The target was a YCII-related domain-containing protein from Bradyrhizobium.

Target sequence: MAVLLVMDHTGDTRQHFDPNDSEQLAWANAHFNELTADGYTAAVRRSSGEAALIRTLDPTADETLFYPRLVGG

Starting minibinder: SPEREREMRELKRFFFREIDEVKLSPENKEELKDEIEFLLQAWVNEPDVEPKDIKEFALQRIRARLEREKAQQ

In silico complex, binder last:
Amino acid sequence: MAVLLVMDHTGDTRQHFDPNDSEQLAWANAHFNELTADGYTAAVRRSSGEAALIRTLDPTADETLFYPRLVGG
Amino acid sequence: SPEREREMRELKRFFFREIDEVKLSPENKEELKDEIEFLLQAWVNEPDVEPKDIKEFALQRIRARLEREKAQQ
């Protein structure tokens, strides 16, 4: 089971999917593309504790974080 | 970058103290700490985002979570 964690200013949403289920994976890919098109930044957490920014869904990642683009200067 | 990693560690220490001081259940505190750590680890790899911008977002997240939980119970 994998999770998309959507973090915004008012709360967070956890959306689970089974990456071995082709229908759920297709949903997750579409949702990923929708969020990034809306301006969210996506990142995955490595087992080392480091995070890496991604541009496409990584179906092997247990957790994927989305947060709004933070450009303020 | 070593500077961003140091800033991340300093911000993490600050936010964990802030989270410990708010009136949330231990379970919600741990969840929030994990989410904030994930956010900061992702931020390390965003050169265009300044420390003040991530700090403001994370503080708003903490306060918004507290207000939502107060309103619900």

All structures and binding outcomes here were computational predictions, not experimental measurements.

Trial 1 made K52M in the binder's helix 3, where the lysine had grazed target G73. The variant was expected to bind more weakly than the parent, the best design so far, and was dropped. It had no reliable pose, and so faint an original contact did not explain why.

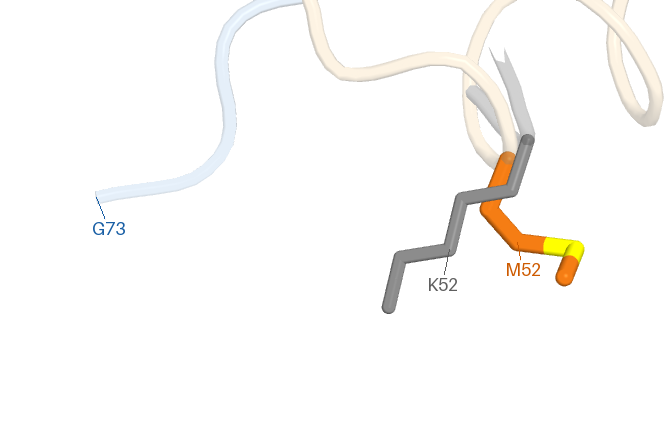
K52M beside target G73, with the old side chain gray, the new one orange and the target blue. Only one of the repeated predictions is pictured each time, with dashes for its possible hydrogen bonds; the description keeps to bonds found in a majority of the models.

Trial 2 combined E35W, F38Y, L39Q and Q41M in helix 2. E35 had paired with target R14, F38 had rested on target strand residues including A43, V44 and L65, L39 had touched target Y67, and Q41 had hydrogen-bonded to the target's G49 backbone. Mutant versus parent: predicted binding was far worse. No dependable complex emerged, perhaps because added bulk and polarity disturbed a largely nonpolar patch.

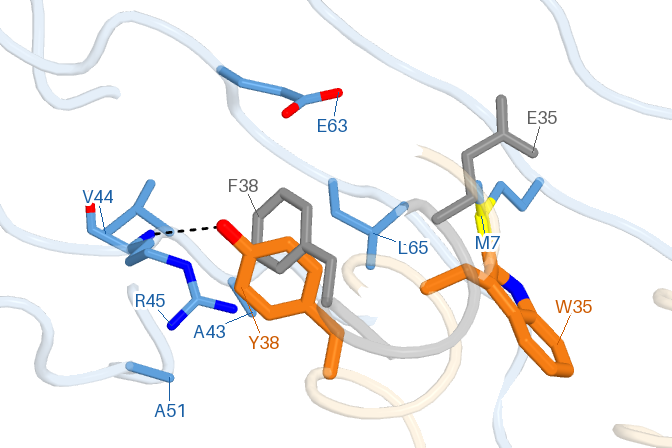
F38Y and E35W with target M7, A43, V44, R45 and L65.

Trial 3 made F38L, A42F, F57V and R68Q. F38 had covered the target's strands, A42 had met target Y67, F57 had spanned target M7, D8, H9, Y67, P68 and L70, and R68 had skimmed target G11 and D12. The set seemed to diminish predicted affinity sharply. The pose became uncertain; shrinking both aromatics may have left gaps, and F42 may have been crowded.

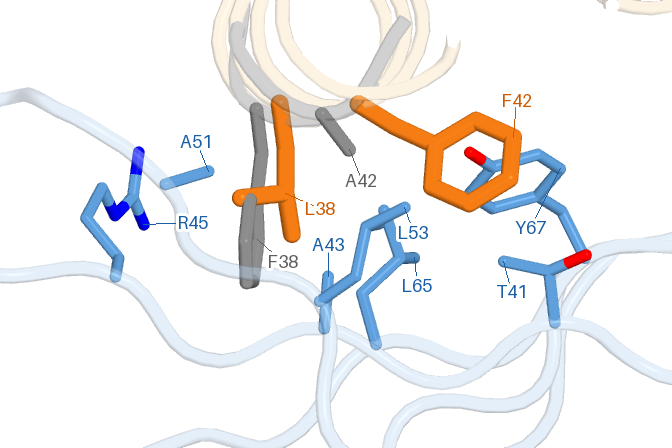
F38L and A42F laid onto the parent's pose, near target A43, L53, L65 and Y67.

Trial 4 introduced E31D, L39F, E46V and R61F. E31 had formed a salt bridge with target R14, L39 had touched target Y67, E46 had hydrogen-bonded to target T41 and Y67, and R61 had contacted target M7 and G11. The variant was expected to bind about as tightly as the parent, which was retained. F39 reached target M7, Y67 and L70, V46 met target L53, and F61 lay against target M7, G11 and D12, while D31 made no lasting contact. New packing plausibly offset the lost polar bonds.

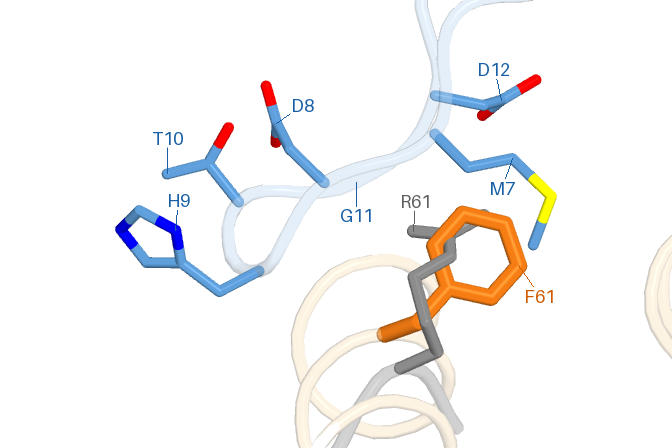
R61F beside the target segment from M7 to D12.

Trial 5 made L39P, E50D, R65H and R68K. L39 had leaned on target Y67, R65 had paired with target D12, R68 had grazed that region, and binder E50 had lacked a steady partner. Against the parent, computed binding came out much worse. No pose was trustworthy. Proline, lacking a backbone hydrogen-bond donor, may have disrupted helix 2, though it was not tested alone.

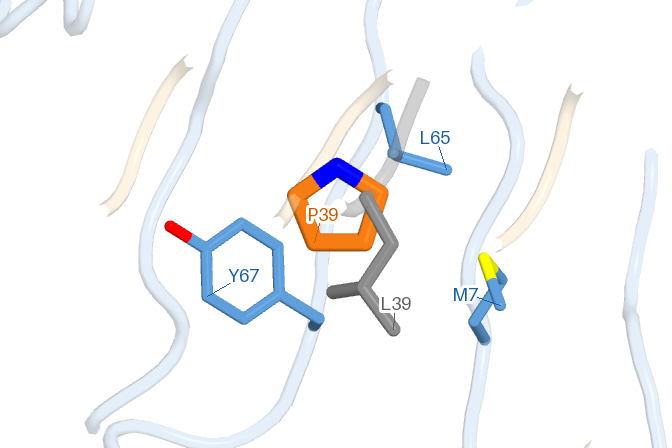
L39P with target M7, L65 and Y67.

Trial 6 combined D34T, E35A, F38A and E50D. D34 and E35 had paired with target R45 and R14 respectively, F38 had covered the target's strands, and binder E50 had made no steady contact. These mutations appeared to cut modelled affinity severely. The binder could not be placed reliably, possibly because helix 2 had lost both salt bridges and much of its packing surface.

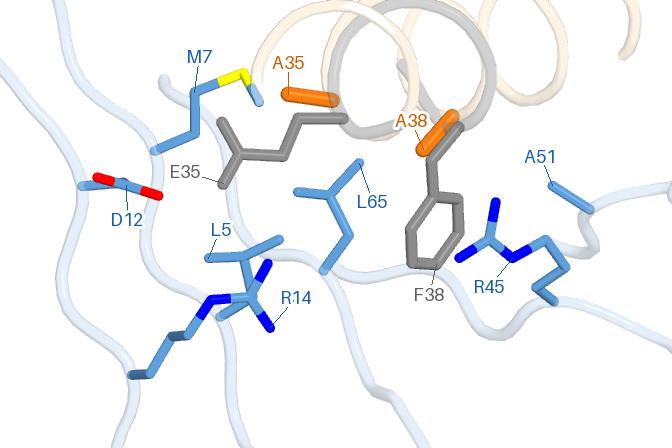
F38A and E35A laid onto the parent's pose, near target L5, M7, R14, R45 and L65.

Trial 7 tested Q41E, at the helix 2 glutamine that had hydrogen-bonded to the target's G49 backbone. One would have expected about the same affinity as the parent, which stayed. E41 formed a salt bridge with target R45 and touched target A51, apparently an even trade.

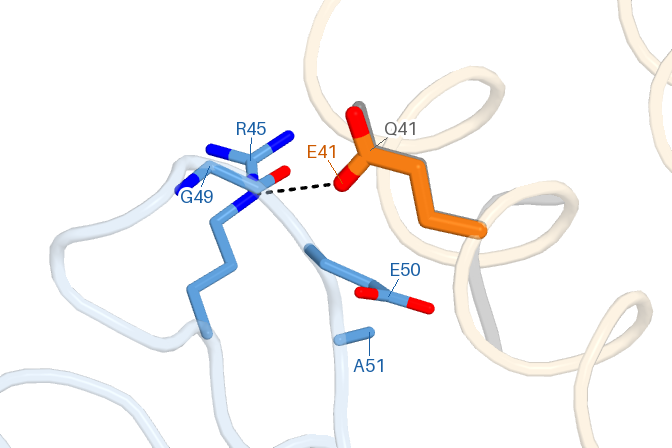
Q41E with target R45, G49, E50 and A51.

Trial 8 made D34E in helix 2, where the aspartate had paired with target R45 close to target E63. D34E versus the parent: far worse predicted binding. No reliable pose remained. Since the charge was unchanged, reach probably mattered, with the extra methylene perhaps misaligning the salt bridge or bringing the acid nearer target E63.

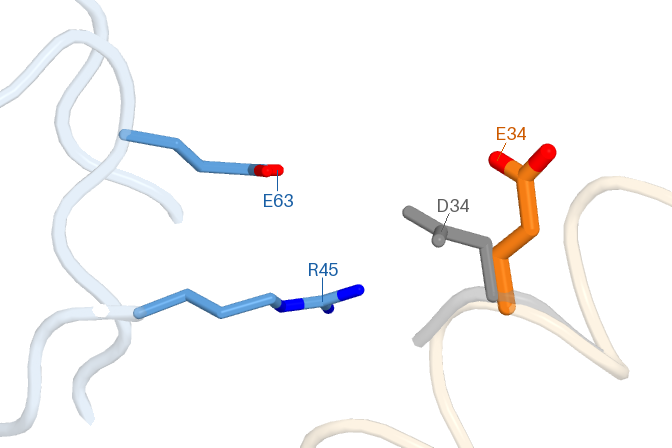
D34E beside target R45 and E63.

Trial 9 tried D34W at that same site beside target R45 and E63. It seemed to diminish predicted affinity. The pose was again uncertain. Tryptophan could not form the salt bridge, although the contacts did not explain why it cost less than glutamate.

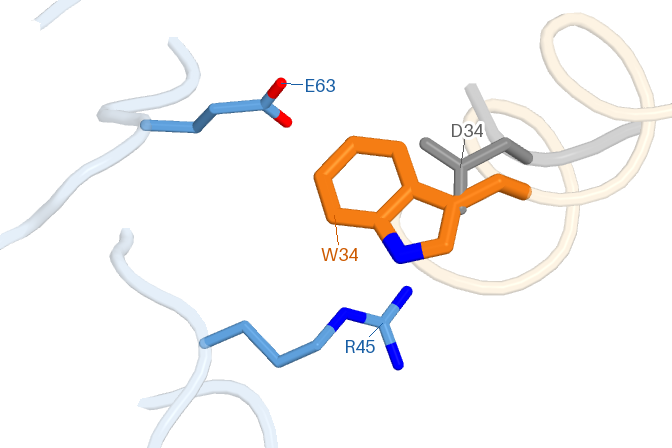
D34W beside target R45 and E63.

Trial 10 made A42G, E46P, D53E and A64I. A42 and E46 had both contacted target Y67, D53 had touched target G72, and A64 had met target T10. The variant was expected to bind far more weakly than the parent. It gave no credible complex. Glycine may have loosened helix 2, and proline could not supply the glutamate's hydrogen bonds.

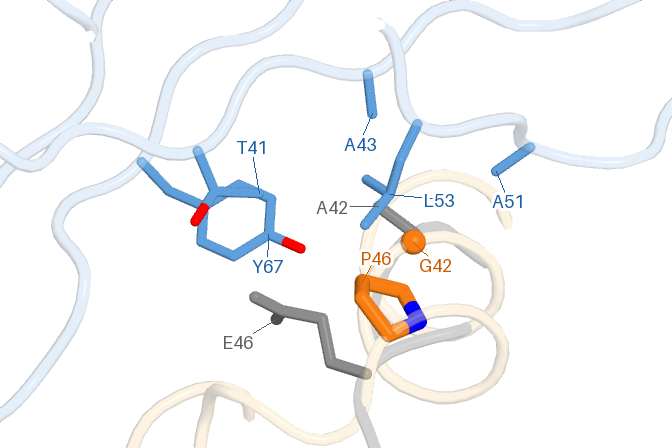
A42G and E46P with target T41, L53 and Y67.

Trial 11 combined E35Q, Q41R, K52R and F57M. E35 had paired with target R14, Q41 had bonded to target G49, K52 had grazed target G73, and F57 had sat among target M7, Y67, P68 and L70. Relative to the parent, modelled binding was much worse. The binder's placement was unresolved. Losing the F57 ring or putting a positive charge near target R45 could each have contributed.

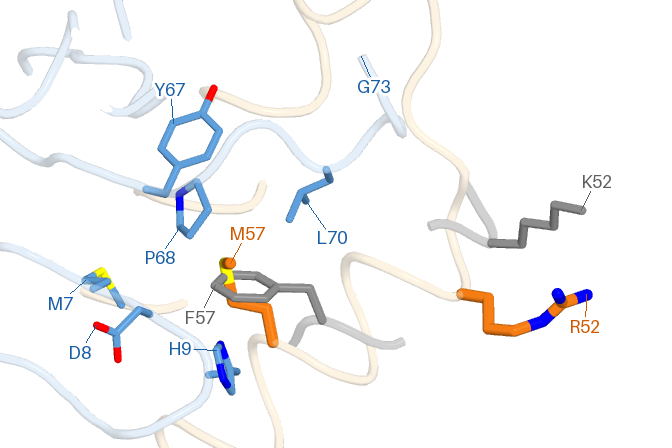
F57M and K52R with target M7, Y67, P68, L70 and G73.

Trial 12 introduced E31Q, F38E, I54W and R61N. E31 had paired with target R14, F38 had covered the target's strands, I54 had brushed target L70, and R61 had contacted target M7 and G11. The combination appeared to reduce computed affinity greatly. No dependable pose was found; burying a charge in place of binder F38 was one likely cost.

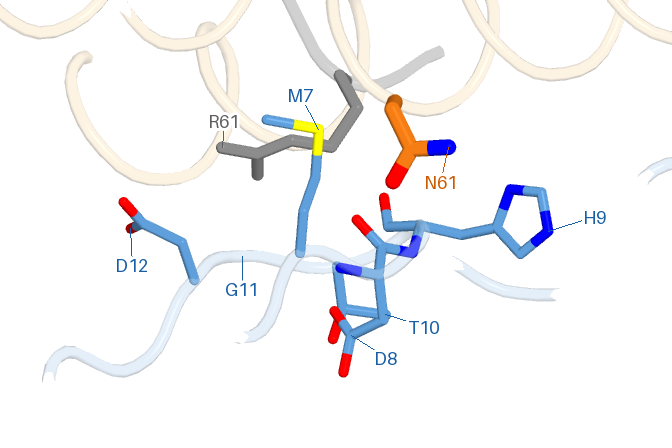
R61N laid onto the parent's pose, beside target M7 through D12.

Trial 13 made W43D in helix 2, where the tryptophan had only brushed target Y67. One would have expected far weaker binding than the parent's. The pose became unreliable, which that slight contact did not explain. The ring may have supported the binder's own fold, and aspartate is also a poor helix former.

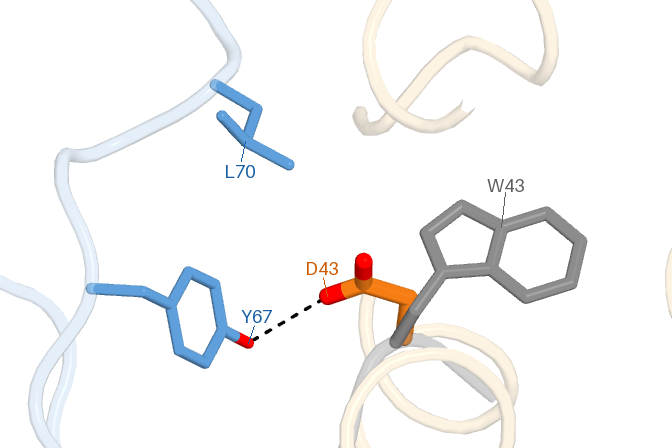
W43D with target Y67 and L70.

Trial 14 tested E35N in helix 2. The glutamate had rested on target L5 and M7 and paired with target R14, while lying near the like charge of target D12. E35N versus the parent: far better predicted binding, so the variant became the new parent. N35 kept the target L5 contact and hydrogen-bonded to both target D12 and R14. Binder D34 gained a salt bridge to target R14, and F38 exchanged target A51 for E63 and T64. A short, neutral amide, able to donate and accept hydrogen bonds, probably suited these opposite charges without repelling either. Tryptophan, alanine and glutamine had also removed the charge, but only alongside other mutations that could have masked any benefit.

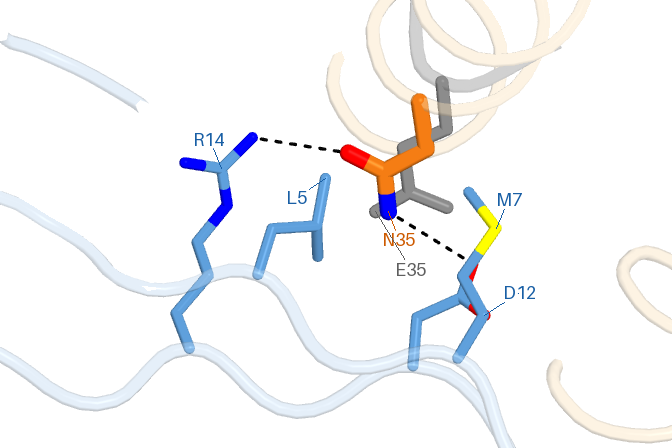
E35N with target L5, M7, D12 and R14.

Trial 15 added E46Q, E50P, D53Q and R61Q. In the binder's loop, E46 had contacted target L53 and Y67, and E50 had lacked a steady partner. In helix 3, D53 had grazed target L70, and R61 had touched target M7, bonded to the target's D8 and G11 backbones and paired with target D12. The set seemed to enhance predicted affinity and was carried forward with E35N. Q46 preserved the glutamate's contacts, P50 met target G72, and Q53 met target V71. Q61 gave up the salt bridge but lay on target M7 and G11 and bonded to the target's D8 and D12 backbones. Added packing on the target's tail or a stiffer binder loop may have helped, but no mutation was isolated.

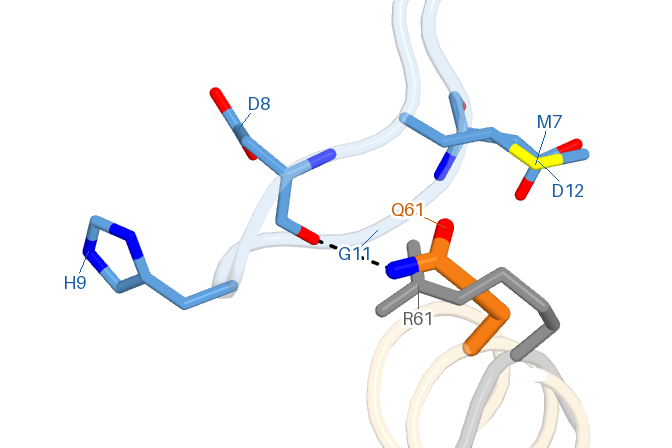
R61Q with target M7, D8, G11 and D12.

Trial 16 made N35F, F38L, L39N and R65Y. N35 had bridged target D12 and R14, F38 had covered the target's strands, L39 had touched target M7, L65 and Y67, and R65 had paired with target D12. The variant was expected to bind much more weakly than the parent. It lacked a reliable pose, plausibly because polar bonds and nonpolar packing were removed together.

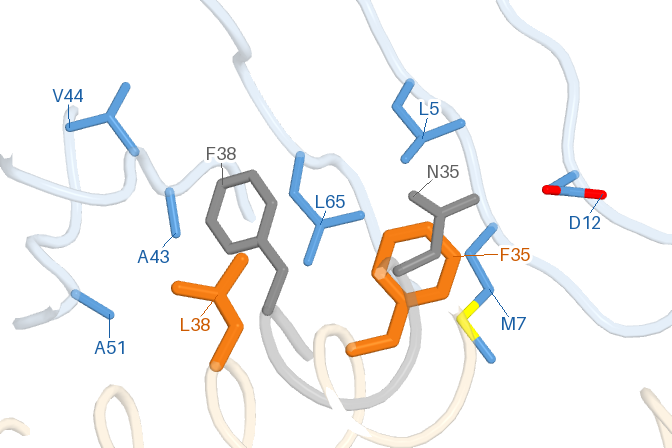
F38L and N35F with target L5, M7, D12, A43 and L65.

Trial 17 combined D34A, Q41M, Q46S and Q53I. D34 had paired with target R14 and R45, Q41 had bonded to target G49, Q46 had contacted target L53 and Y67, and Q53 had touched target V71. Against the parent, predicted binding was worse. A34 only grazed target R45, and S46 kept just the hydrogen bond to target Y67. M41 lay on target R45, G49 and E50, and I53 on target L70 and G72. That packing apparently did not repay the lost contacts, which included both salt bridges.

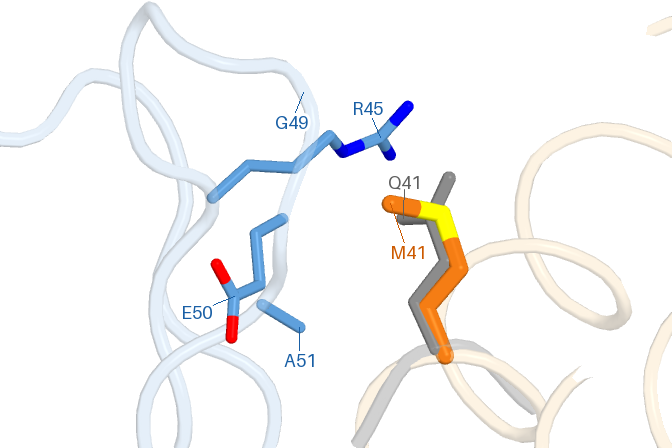
Q41M with target R45, G49, E50 and A51.

Trial 18 made I36V, W43M, N45S and V49D. I36 and W43 had skimmed target M7 and Y67 respectively, N45 had bonded to the target's A51 backbone, and V49 had rested on target L70. The mutations seemed to lower modelled affinity steeply. M43 met target Y67 and L70 and S45 met target L53, but V36 and D49 made little contact. Target Y67 also lost its packing with binder A42 and its hydrogen bond to Q46. Those losses, and a charge beside nonpolar target L70, may have outweighed the gains.

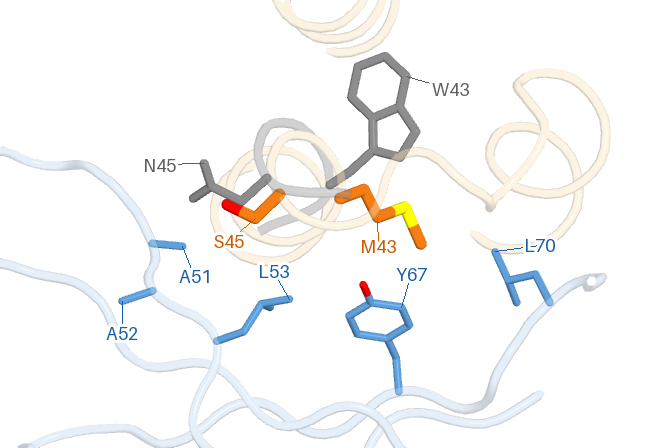
N45S and W43M with target A51, L53, Y67 and L70.

Trial 19 tested Q60K in helix 3, where the glutamine had hydrogen-bonded to the target's H9 backbone. The variant was expected to bind about as tightly as the parent, which was kept. K60 had no steady partner, suggesting that the bond had contributed little.

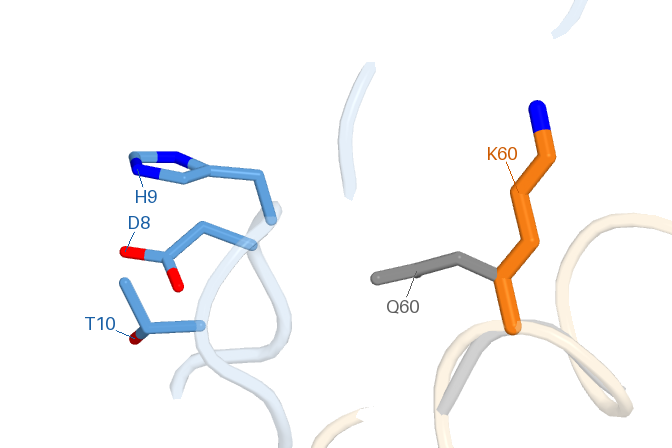
Q60K with target D8, H9 and T10.

The best design carried E35N, E46Q, E50P, D53Q and R61Q, and was predicted to bind far better than the starting minibinder, with a confidently modelled interface.

Final sequence: SPEREREMRELKRFFFREIDEVKLSPENKEELKDNIEFLLQAWVNQPDVPPKQIKEFALQQIRARLEREKAQQ

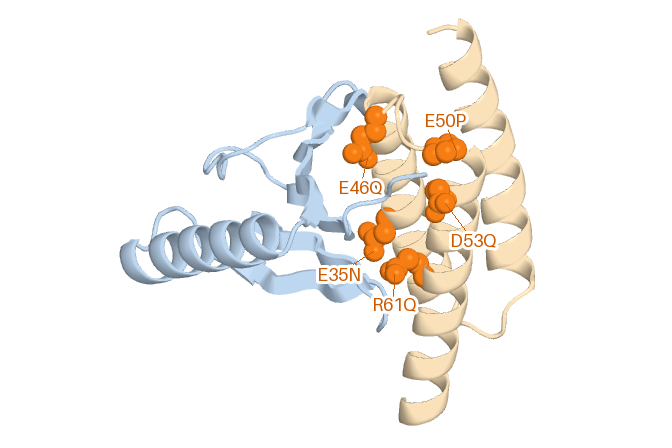
The final complex, with the target pale blue, the binder pale orange and the mutated side chains as orange spheres.

Overall, the predictions favored a nonpolar binder core: aromatic F38 on the target's strands around A43 and L65, aromatic F57 against target M7, Y67, P68 and L70, and L39, A42 and V49 alongside. These positions were changed only in groups, so their individual weights remained inferences. The clearest single preferences were a short, neutral amide at binder position 35, facing target D12 and R14, and aspartate at binder position 34, between target R14 and R45. Glutamines at binder positions 46, 53 and 61 with proline at 50 were favored as a set, while Q41E and Q60K were tolerated. The predictions argued against enlarging binder D34, placing an acid at position 35, making W43D or K52M, and using combinations that shrank the core aromatics or put charge or proline into the nonpolar face.